The target is a CRISPR system ring nuclease SSO1393-like domain-containing protein from the Parcubacteria group, and the sequence shown may be just one domain of it. The site considered here consists of β-strand segments near its N-terminus, a short loop and an adjacent helical surface.

Target sequence: MEIASRKADLYKVGFGAPAQNDQIVRDAELALAAIFDQIEDDLGPVTRGIDDLALVNGPASLPVAVVIANSLLQRYGVVAVFDPKMSGYVVSASSSPAMPVGMVIPA

The starting design is a 76-residue minibinder: SPDEEGLLPWQREYLERARRLEAELAKYGVNAASLRGLVIVPADEEPAEGEERRQADPERTLRIYERAIARLEAAQ

In silico complex, binder last:
């Protein structure tokens, strides 16, 4: 049993400057690409594992949430989004049998 | 300016560098506040005994700006 192979990365989403969603999604996609480049510089090349987990917390419109999840799925096998009512991260996309869609990971 | 009063030299230099990079992003129509609004805190491994925990540093934001600019330039 290897818990360390499921290390989670936390992606906090905050409010940016007011803008229309067509601009915000382009900016978010660019931001994530730049962040992934920086992570690879800091940690070296990263292979996507089916159990690698990205946690997302913060306000986002549906278009922005979709572009964030799409970008994260290129680097992670599982994406879970914070629900304050459940005090946890709801698995919203997953390639992992251990973390099926709908599973709640306590915060 | 009053916003810069009392800043250490490295803090003033940081703000000047940030302003220049934000202006470069604006030339491509990119709002730097959007990049700041998406704060990524990758989980750190537990530090080895005696090793300091890796943490976000003020230079990380500027490196993200630089990488975004590089991608925009490459798309020209």

All structures and effects on binding described here come from computational prediction, not from experiment.

## Variant 1: R71D

R71D reverses a charge in the binder's fourth helix. The starting design has no reliably modelled position on the target, so Arg71 has no assignable partners. The variant ranks lower and is dropped. Its placement is also uncertain, leaving no contacts to explain the result.

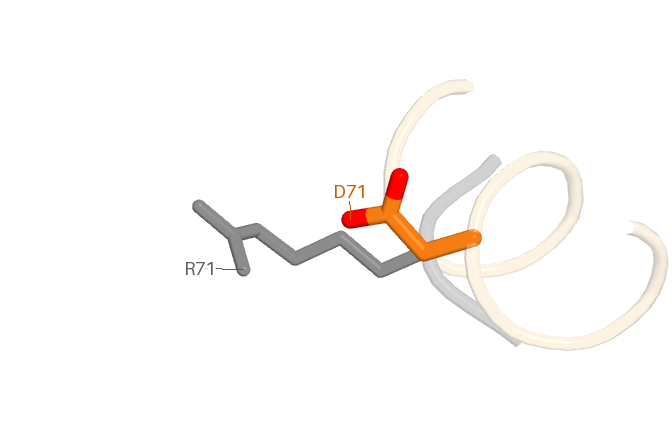
R71D with the old binder overlaid on the new pose and no target residue near enough to draw; in the close-ups, old side chains are gray, new ones orange and target residues blue. Only one of the repeated predictions is pictured each time, with dashes for its possible hydrogen bonds; the description keeps to bonds found in a majority of the models.

## Variant 2: I40V

I40V shortens Ile40, in the binder's first strand, whose contacts are likewise unknown. Predicted binding is far stronger, and this becomes the best design so far. The binder now has a defined position, with Val40 resting against target Tyr11 and Ile35. Valine keeps the β-branching that suits a strand, and its smaller size probably fits better between the target's strand and helix.

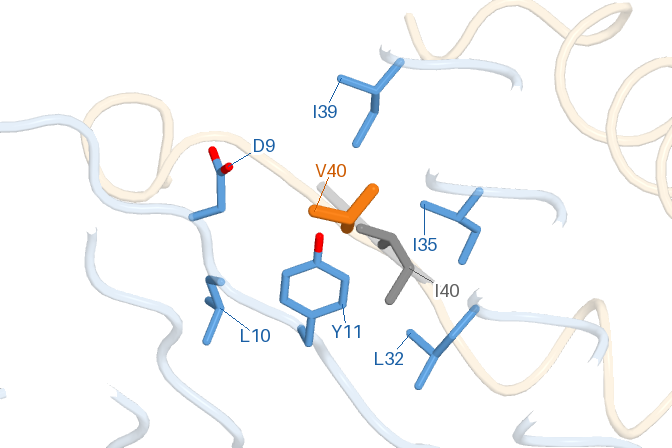
I40V among target Asp9, Leu10, Tyr11, Leu32, Ile35 and Ile39.

## Variant 3: R63P

Arg63, in the binder's fourth helix, only grazes target Gln38. With R63P the design ranks far lower, and the substitution is discarded. Pro63 makes the same marginal contact, so the cause probably lies within the binder: proline lacks the amide hydrogen needed for helical hydrogen bonding and may distort the helix.

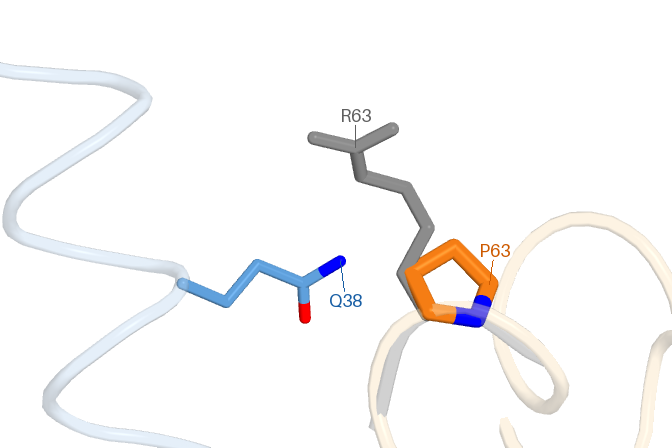
R63P beside target Gln38.

## Variant 4: G50T

G50T adds a side chain in the binder's third helix, where Gly50 makes no consistent contact with the target. The variant ranks higher, and Thr50 joins Val40 in the best design so far.

Thr50 makes no consistent contact either, but packing changes elsewhere. Binder Leu35 gains target Leu30, binder Leu38 exchanges target Ile35 for Phe15 and Ala28, and binder Arg71 leaves target Leu30. The benefit appears indirect, perhaps because replacing a flexible glycine steadies the fold.

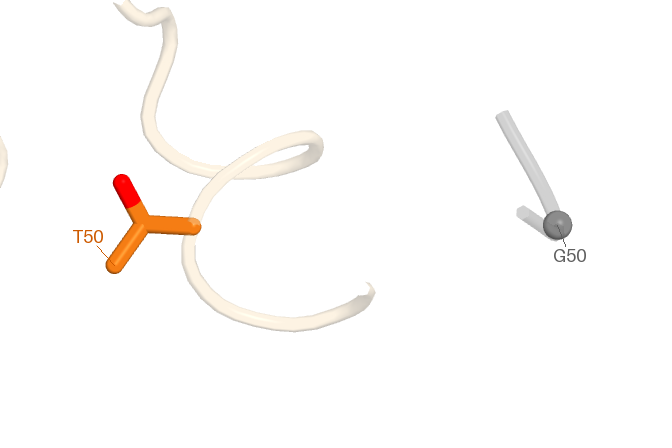
G50T with the old binder overlaid on the new pose and no target residue near enough to draw.

## Variant 5: V41K

Binder Val41 forms a backbone hydrogen bond with target Leu10 and packs against Leu10 and Lys12. V41K weakens predicted binding and is not kept. Lys41 retains the Leu10 contacts but brings its positive charge close to target Lys12. Binder Pro42 and Glu45 lose their backbone bonds to target Met1, and binder Arg60 stops packing against target Gln38. Both charge repulsion and the loss of a compact, strand-favoring side chain may contribute.

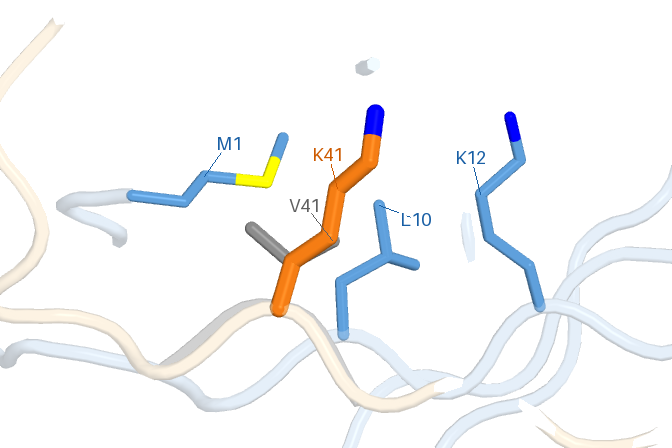
V41K near target Met1, Leu10 and Lys12.

## Variant 6: V40L

V40L enlarges the binder side chain that lies against target Tyr11 and Ile35. The result ranks far lower, so valine stays. Leu40 keeps both partners and also reaches target Asp9 and Ile39, but binder Ser34 and Leu38 lose target Phe15. The longer side chain probably fits only by displacing neighboring parts of the interface.

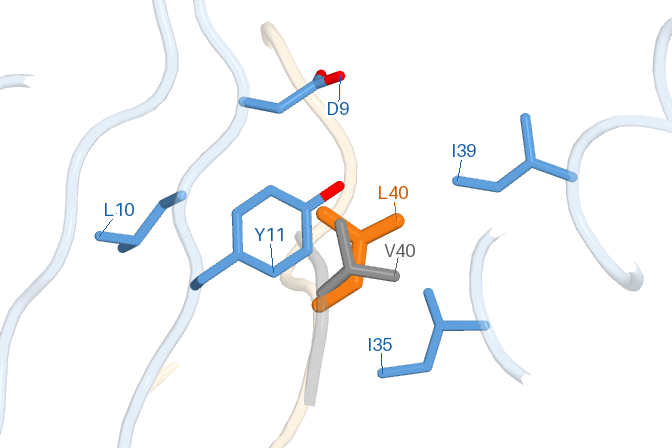
V40L among target Asp9, Leu10, Tyr11, Ile35 and Ile39.

## Variant 7: R60H

In the binder's fourth helix, Arg60 packs against and hydrogen-bonds to target Gln38, and forms a salt bridge with target Asp42. R60H leaves the ranking essentially unchanged and is not adopted. The shorter His60 has no lasting target contact, and binder Leu38 loses target Ala28. Arginine's polar interactions apparently add little here, perhaps because water competes for the same groups.

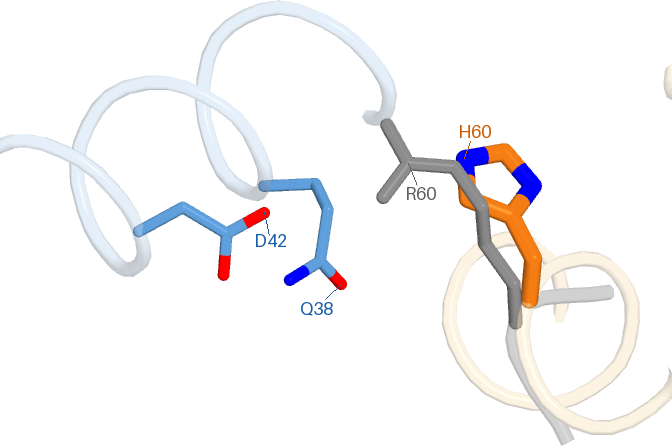
R60H with target Gln38 and Asp42.

## Variant 8: R63I

R63I puts a hydrophobic residue where binder Arg63 brushes target Gln38. Predicted binding is about the same, and arginine is retained. Ile63 packs against Gln38, binder Arg60 gains a hydrogen bond to that residue involving the backbone, and binder Leu38 reaches target Ala31. These additions bring no clear benefit, suggesting that this side chain matters little to the interface.

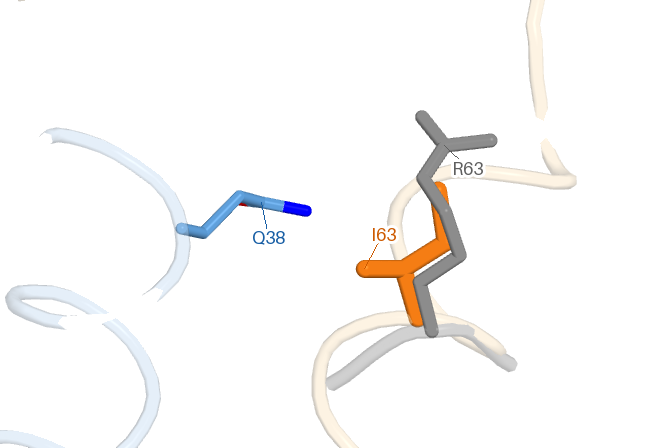
R63I beside target Gln38.

## Variant 9: L35K

Leu35, in the binder's second helix, lies against target Leu30 and Ala31. The L35K variant ranks far lower and is rejected. It can no longer be placed reliably on the target. A likely reason is that covering this nonpolar patch with lysine would strip water from a charged group without offering it a partner.

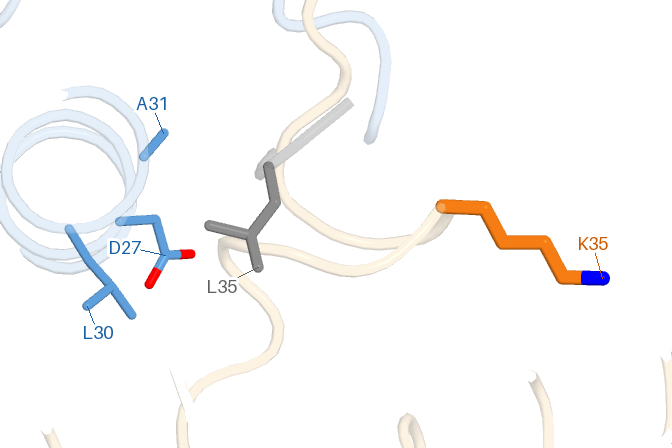
L35K, overlaid on the earlier design's pose, with target Asp27, Leu30 and Ala31.

## Variant 10: V39P

V39P alters a binder strand residue whose backbone hydrogen-bonds to that of target Lys12. Predicted binding falls sharply, and Val39 stays. Pro39 loses the bond and only skims target Leu10, Tyr11 and Lys12. Farther along, binder Pro42 and Ala43 lose their backbone bonds to target Met1, and Ala43 leaves target Lys7. Proline cannot donate a backbone hydrogen bond, so it probably disrupts the pairing of the two strands.

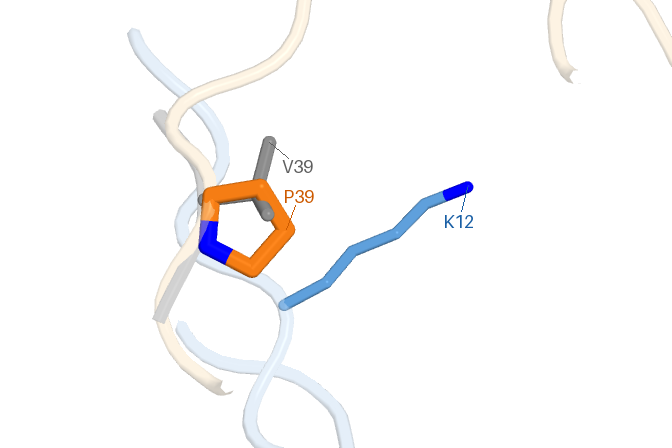
V39P beside target Lys12.

## Variant 11: V41L

V41L offers a larger, uncharged replacement for binder Val41, which touches target Leu10 and Lys12. This variant ranks lower and is set aside. Leu41 keeps the backbone bond to Leu10 and the packing on Lys12, but no longer packs against Leu10. Binder Val40 gains target Asp9, and binder Ala43 shifts from target Met1 and Lys7 toward Ala8 and Asp9. Binder Pro42 also loses its bond to Met1. Since both leucine and lysine fare worse, valine's short, β-branched shape probably matters beyond its lack of charge.

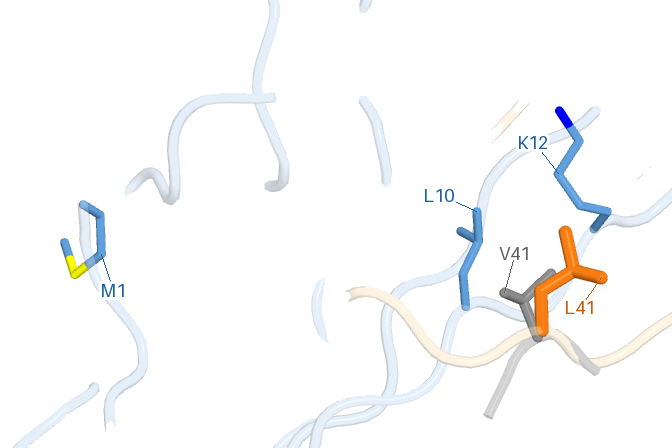
V41L near target Met1, Leu10 and Lys12.

## Variant 12: L38N

Leu38, in the binder's first strand, nestles among target Val13, Phe15, Ala28 and Leu32. With L38N, predicted binding is much weaker, so leucine remains. Asn38 makes backbone hydrogen bonds with target Gly14 and Phe15 but gives up the hydrophobic packing. Binder Ser34 loses Phe15, and the backbone bonds from binder Gly37 to target Gly14 and binder Pro42 to target Met1 disappear. A polar amide seems a poor substitute for leucine in this nonpolar pocket.

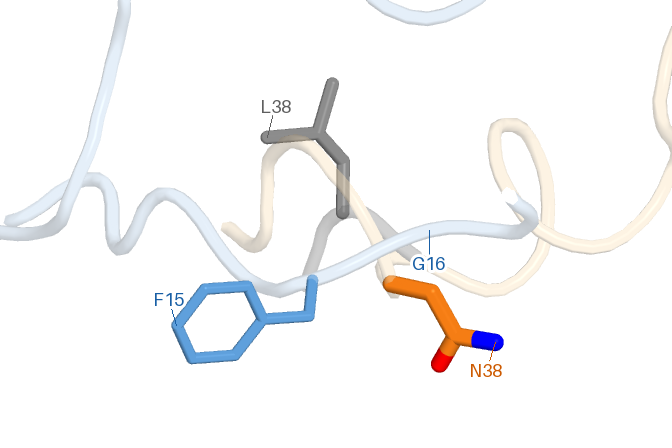
L38N with the old binder overlaid on the new pose, near target Phe15 and Gly16.

## Variant 13: V40T

V40T swaps a methyl group for a hydroxyl in binder Val40, the partner of target Tyr11 and Ile35. The design ranks lower, and the substitution is not carried forward. Thr40 still touches Tyr11 but loses Ile35. Because threonine and valine are similar in shape, the comparison suggests that this position also needs a nonpolar surface.

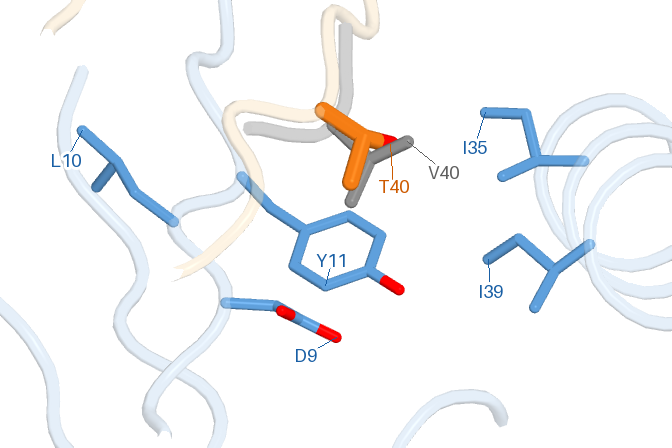
V40T among target Asp9, Leu10, Tyr11, Ile35 and Ile39.

## Variant 14: R63M

R63M places a flexible, uncharged side chain at binder Arg63, which has only slight contact with target Gln38. The ranking hardly moves, and the best design so far stands. Met63 is just as marginal a partner, although the gains at binder Leu38 and Arg60 seen with R63I recur. The position appears to tolerate varied side chains provided the helix is preserved.

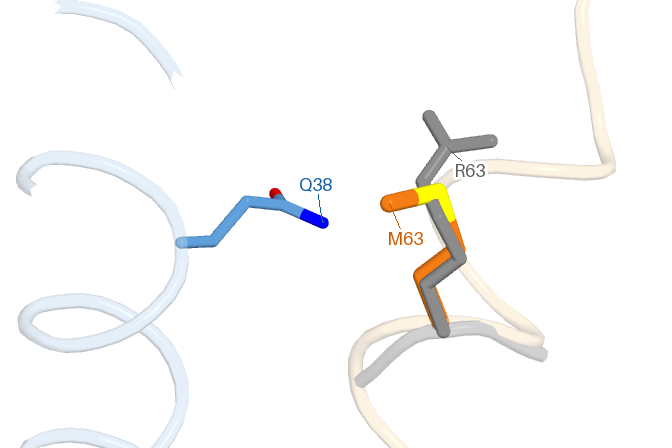
R63M beside target Gln38.

## Variant 15: V40P

V40P introduces a ring where binder Val40 meets target Tyr11 and Ile35. Predicted binding is weaker, and valine is kept. Pro40 touches the same residues, so the contacts do not explain the decline. Its constrained backbone may suit the strand less well.

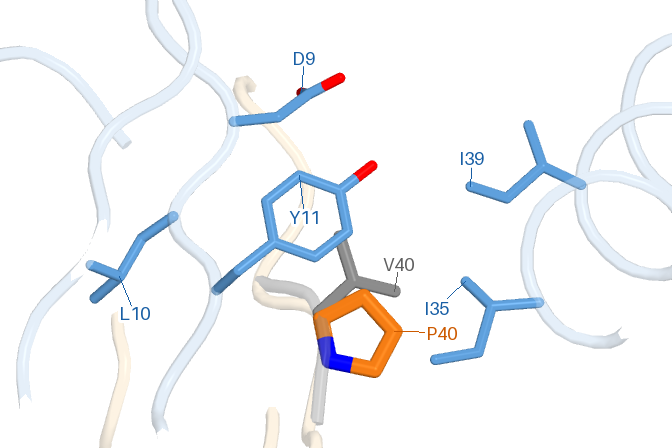
V40P among target Asp9, Leu10, Tyr11, Ile35 and Ile39.

## Variant 16: V40I

V40I restores the binder's original residue, now alongside Thr50, in place of the valine touching target Tyr11 and Ile35. It ranks lower and is dropped. Ile40 packs against target Asp9 and Tyr11 but misses Ile35. Binder Leu38, Val41 and Arg60 also lose packing against target Ala28, Lys12 and Gln38, respectively. As with leucine, an extra carbon seems to be more than this space readily accepts.

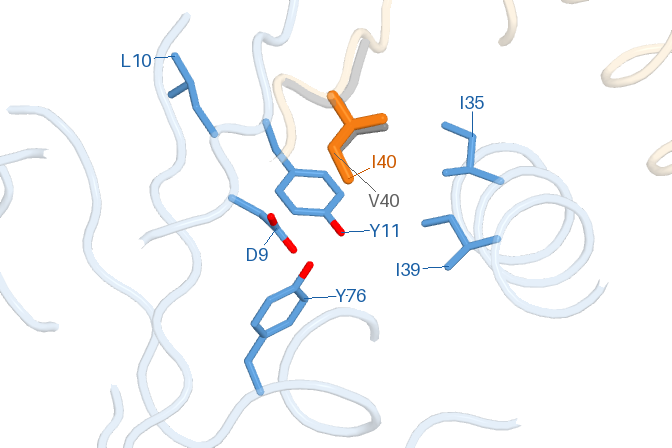
V40I among target Asp9, Leu10, Tyr11, Ile35, Ile39 and Tyr76.

## Variant 17: N31I

Asn31, in a binder loop, forms a hydrogen bond involving the backbone with target Asp27. N31I ranks far lower and is not retained. The binder shifts on the target, with Ile31 against target Val13 and Ile68. Binder Arg63 now packs against target Gln38, but binder Ser34 and Leu38 lose target Phe15, and binder Leu35 loses target Leu30. The new hydrophobic side chain may favor a different placement at the expense of the established packing.

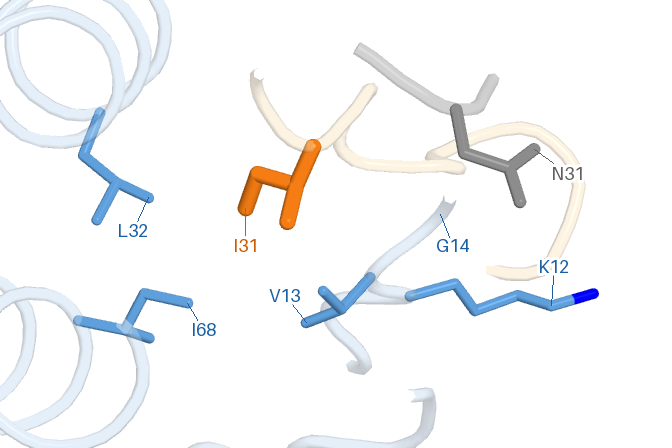
N31I with the old binder overlaid on the new pose, near target Lys12, Val13, Gly14, Leu32 and Ile68.

## Variant 18: E45G

E45G removes the side chain of a binder loop residue whose backbone hydrogen-bonds to that of target Met1. Predicted binding is far weaker, and Glu45 stays. Gly45 has no persistent target contact, binder Pro42 and Ala43 also lose their bonds to Met1, and binder Leu38 loses target Ala28. Glycine could make the same backbone bond, so added flexibility in the loop is a plausible cause.

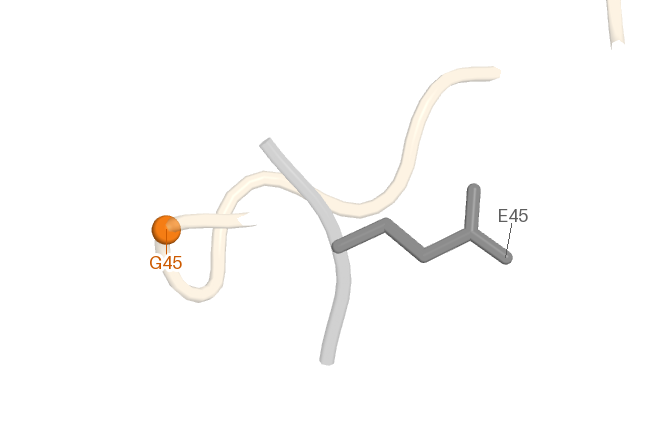
E45G with the old binder overlaid on the new pose and no target residue near enough to draw.

## What the target wants from a binder

The best design overall carries I40V+G50T, ranks far higher than the start and has a confidently predicted interface.

Its sequence is: SPDEEGLLPWQREYLERARRLEAELAKYGVNAASLRGLVVVPADEEPAETEERRQADPERTLRIYERAIARLEAAQ

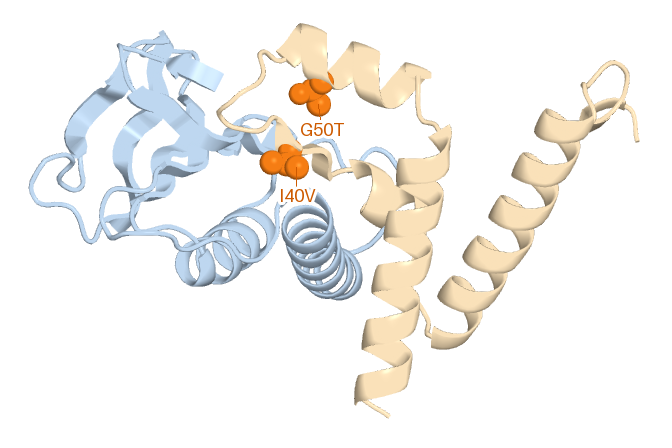
The final complex, with the target pale blue, the binder pale orange and the side chains that differ from the start shown as orange spheres.

The predictions favor a binder that pairs a strand with the target's own. Binder Gly37, Val39 and Val41 bond to the backbone of target Gly14, Lys12 and Leu10, and the following loop holds target Met1. Valine is the best residue tried at binder positions 40 and 41. At 40, a small nonpolar side chain fits against target Tyr11 and Ile35, while larger, polar or cyclic replacements rank lower.

Hydrophobic packing supports this pairing. Leucine is favored at binder position 38, among target Val13, Phe15, Ala28 and Leu32, and at 35, against target Leu30 and Ala31. Polar Asn31 is preferred to isoleucine near target Asp27, and threonine is preferred to glycine at binder position 50, away from the interface.

The binder's fourth helix covers the target's helix through Ile64, Ala68 and Leu72, whose individual importance is untested, while binder Arg67 and Arg71 form salt bridges with target Asp41 and Asp37. Binder positions 60 and 63 appear more tolerant of change.

The predictions argue against proline at binder positions 39, 40 and 63, glycine at 45, lysine or leucine at 41, and charged or polar residues in place of the leucines at 35 and 38.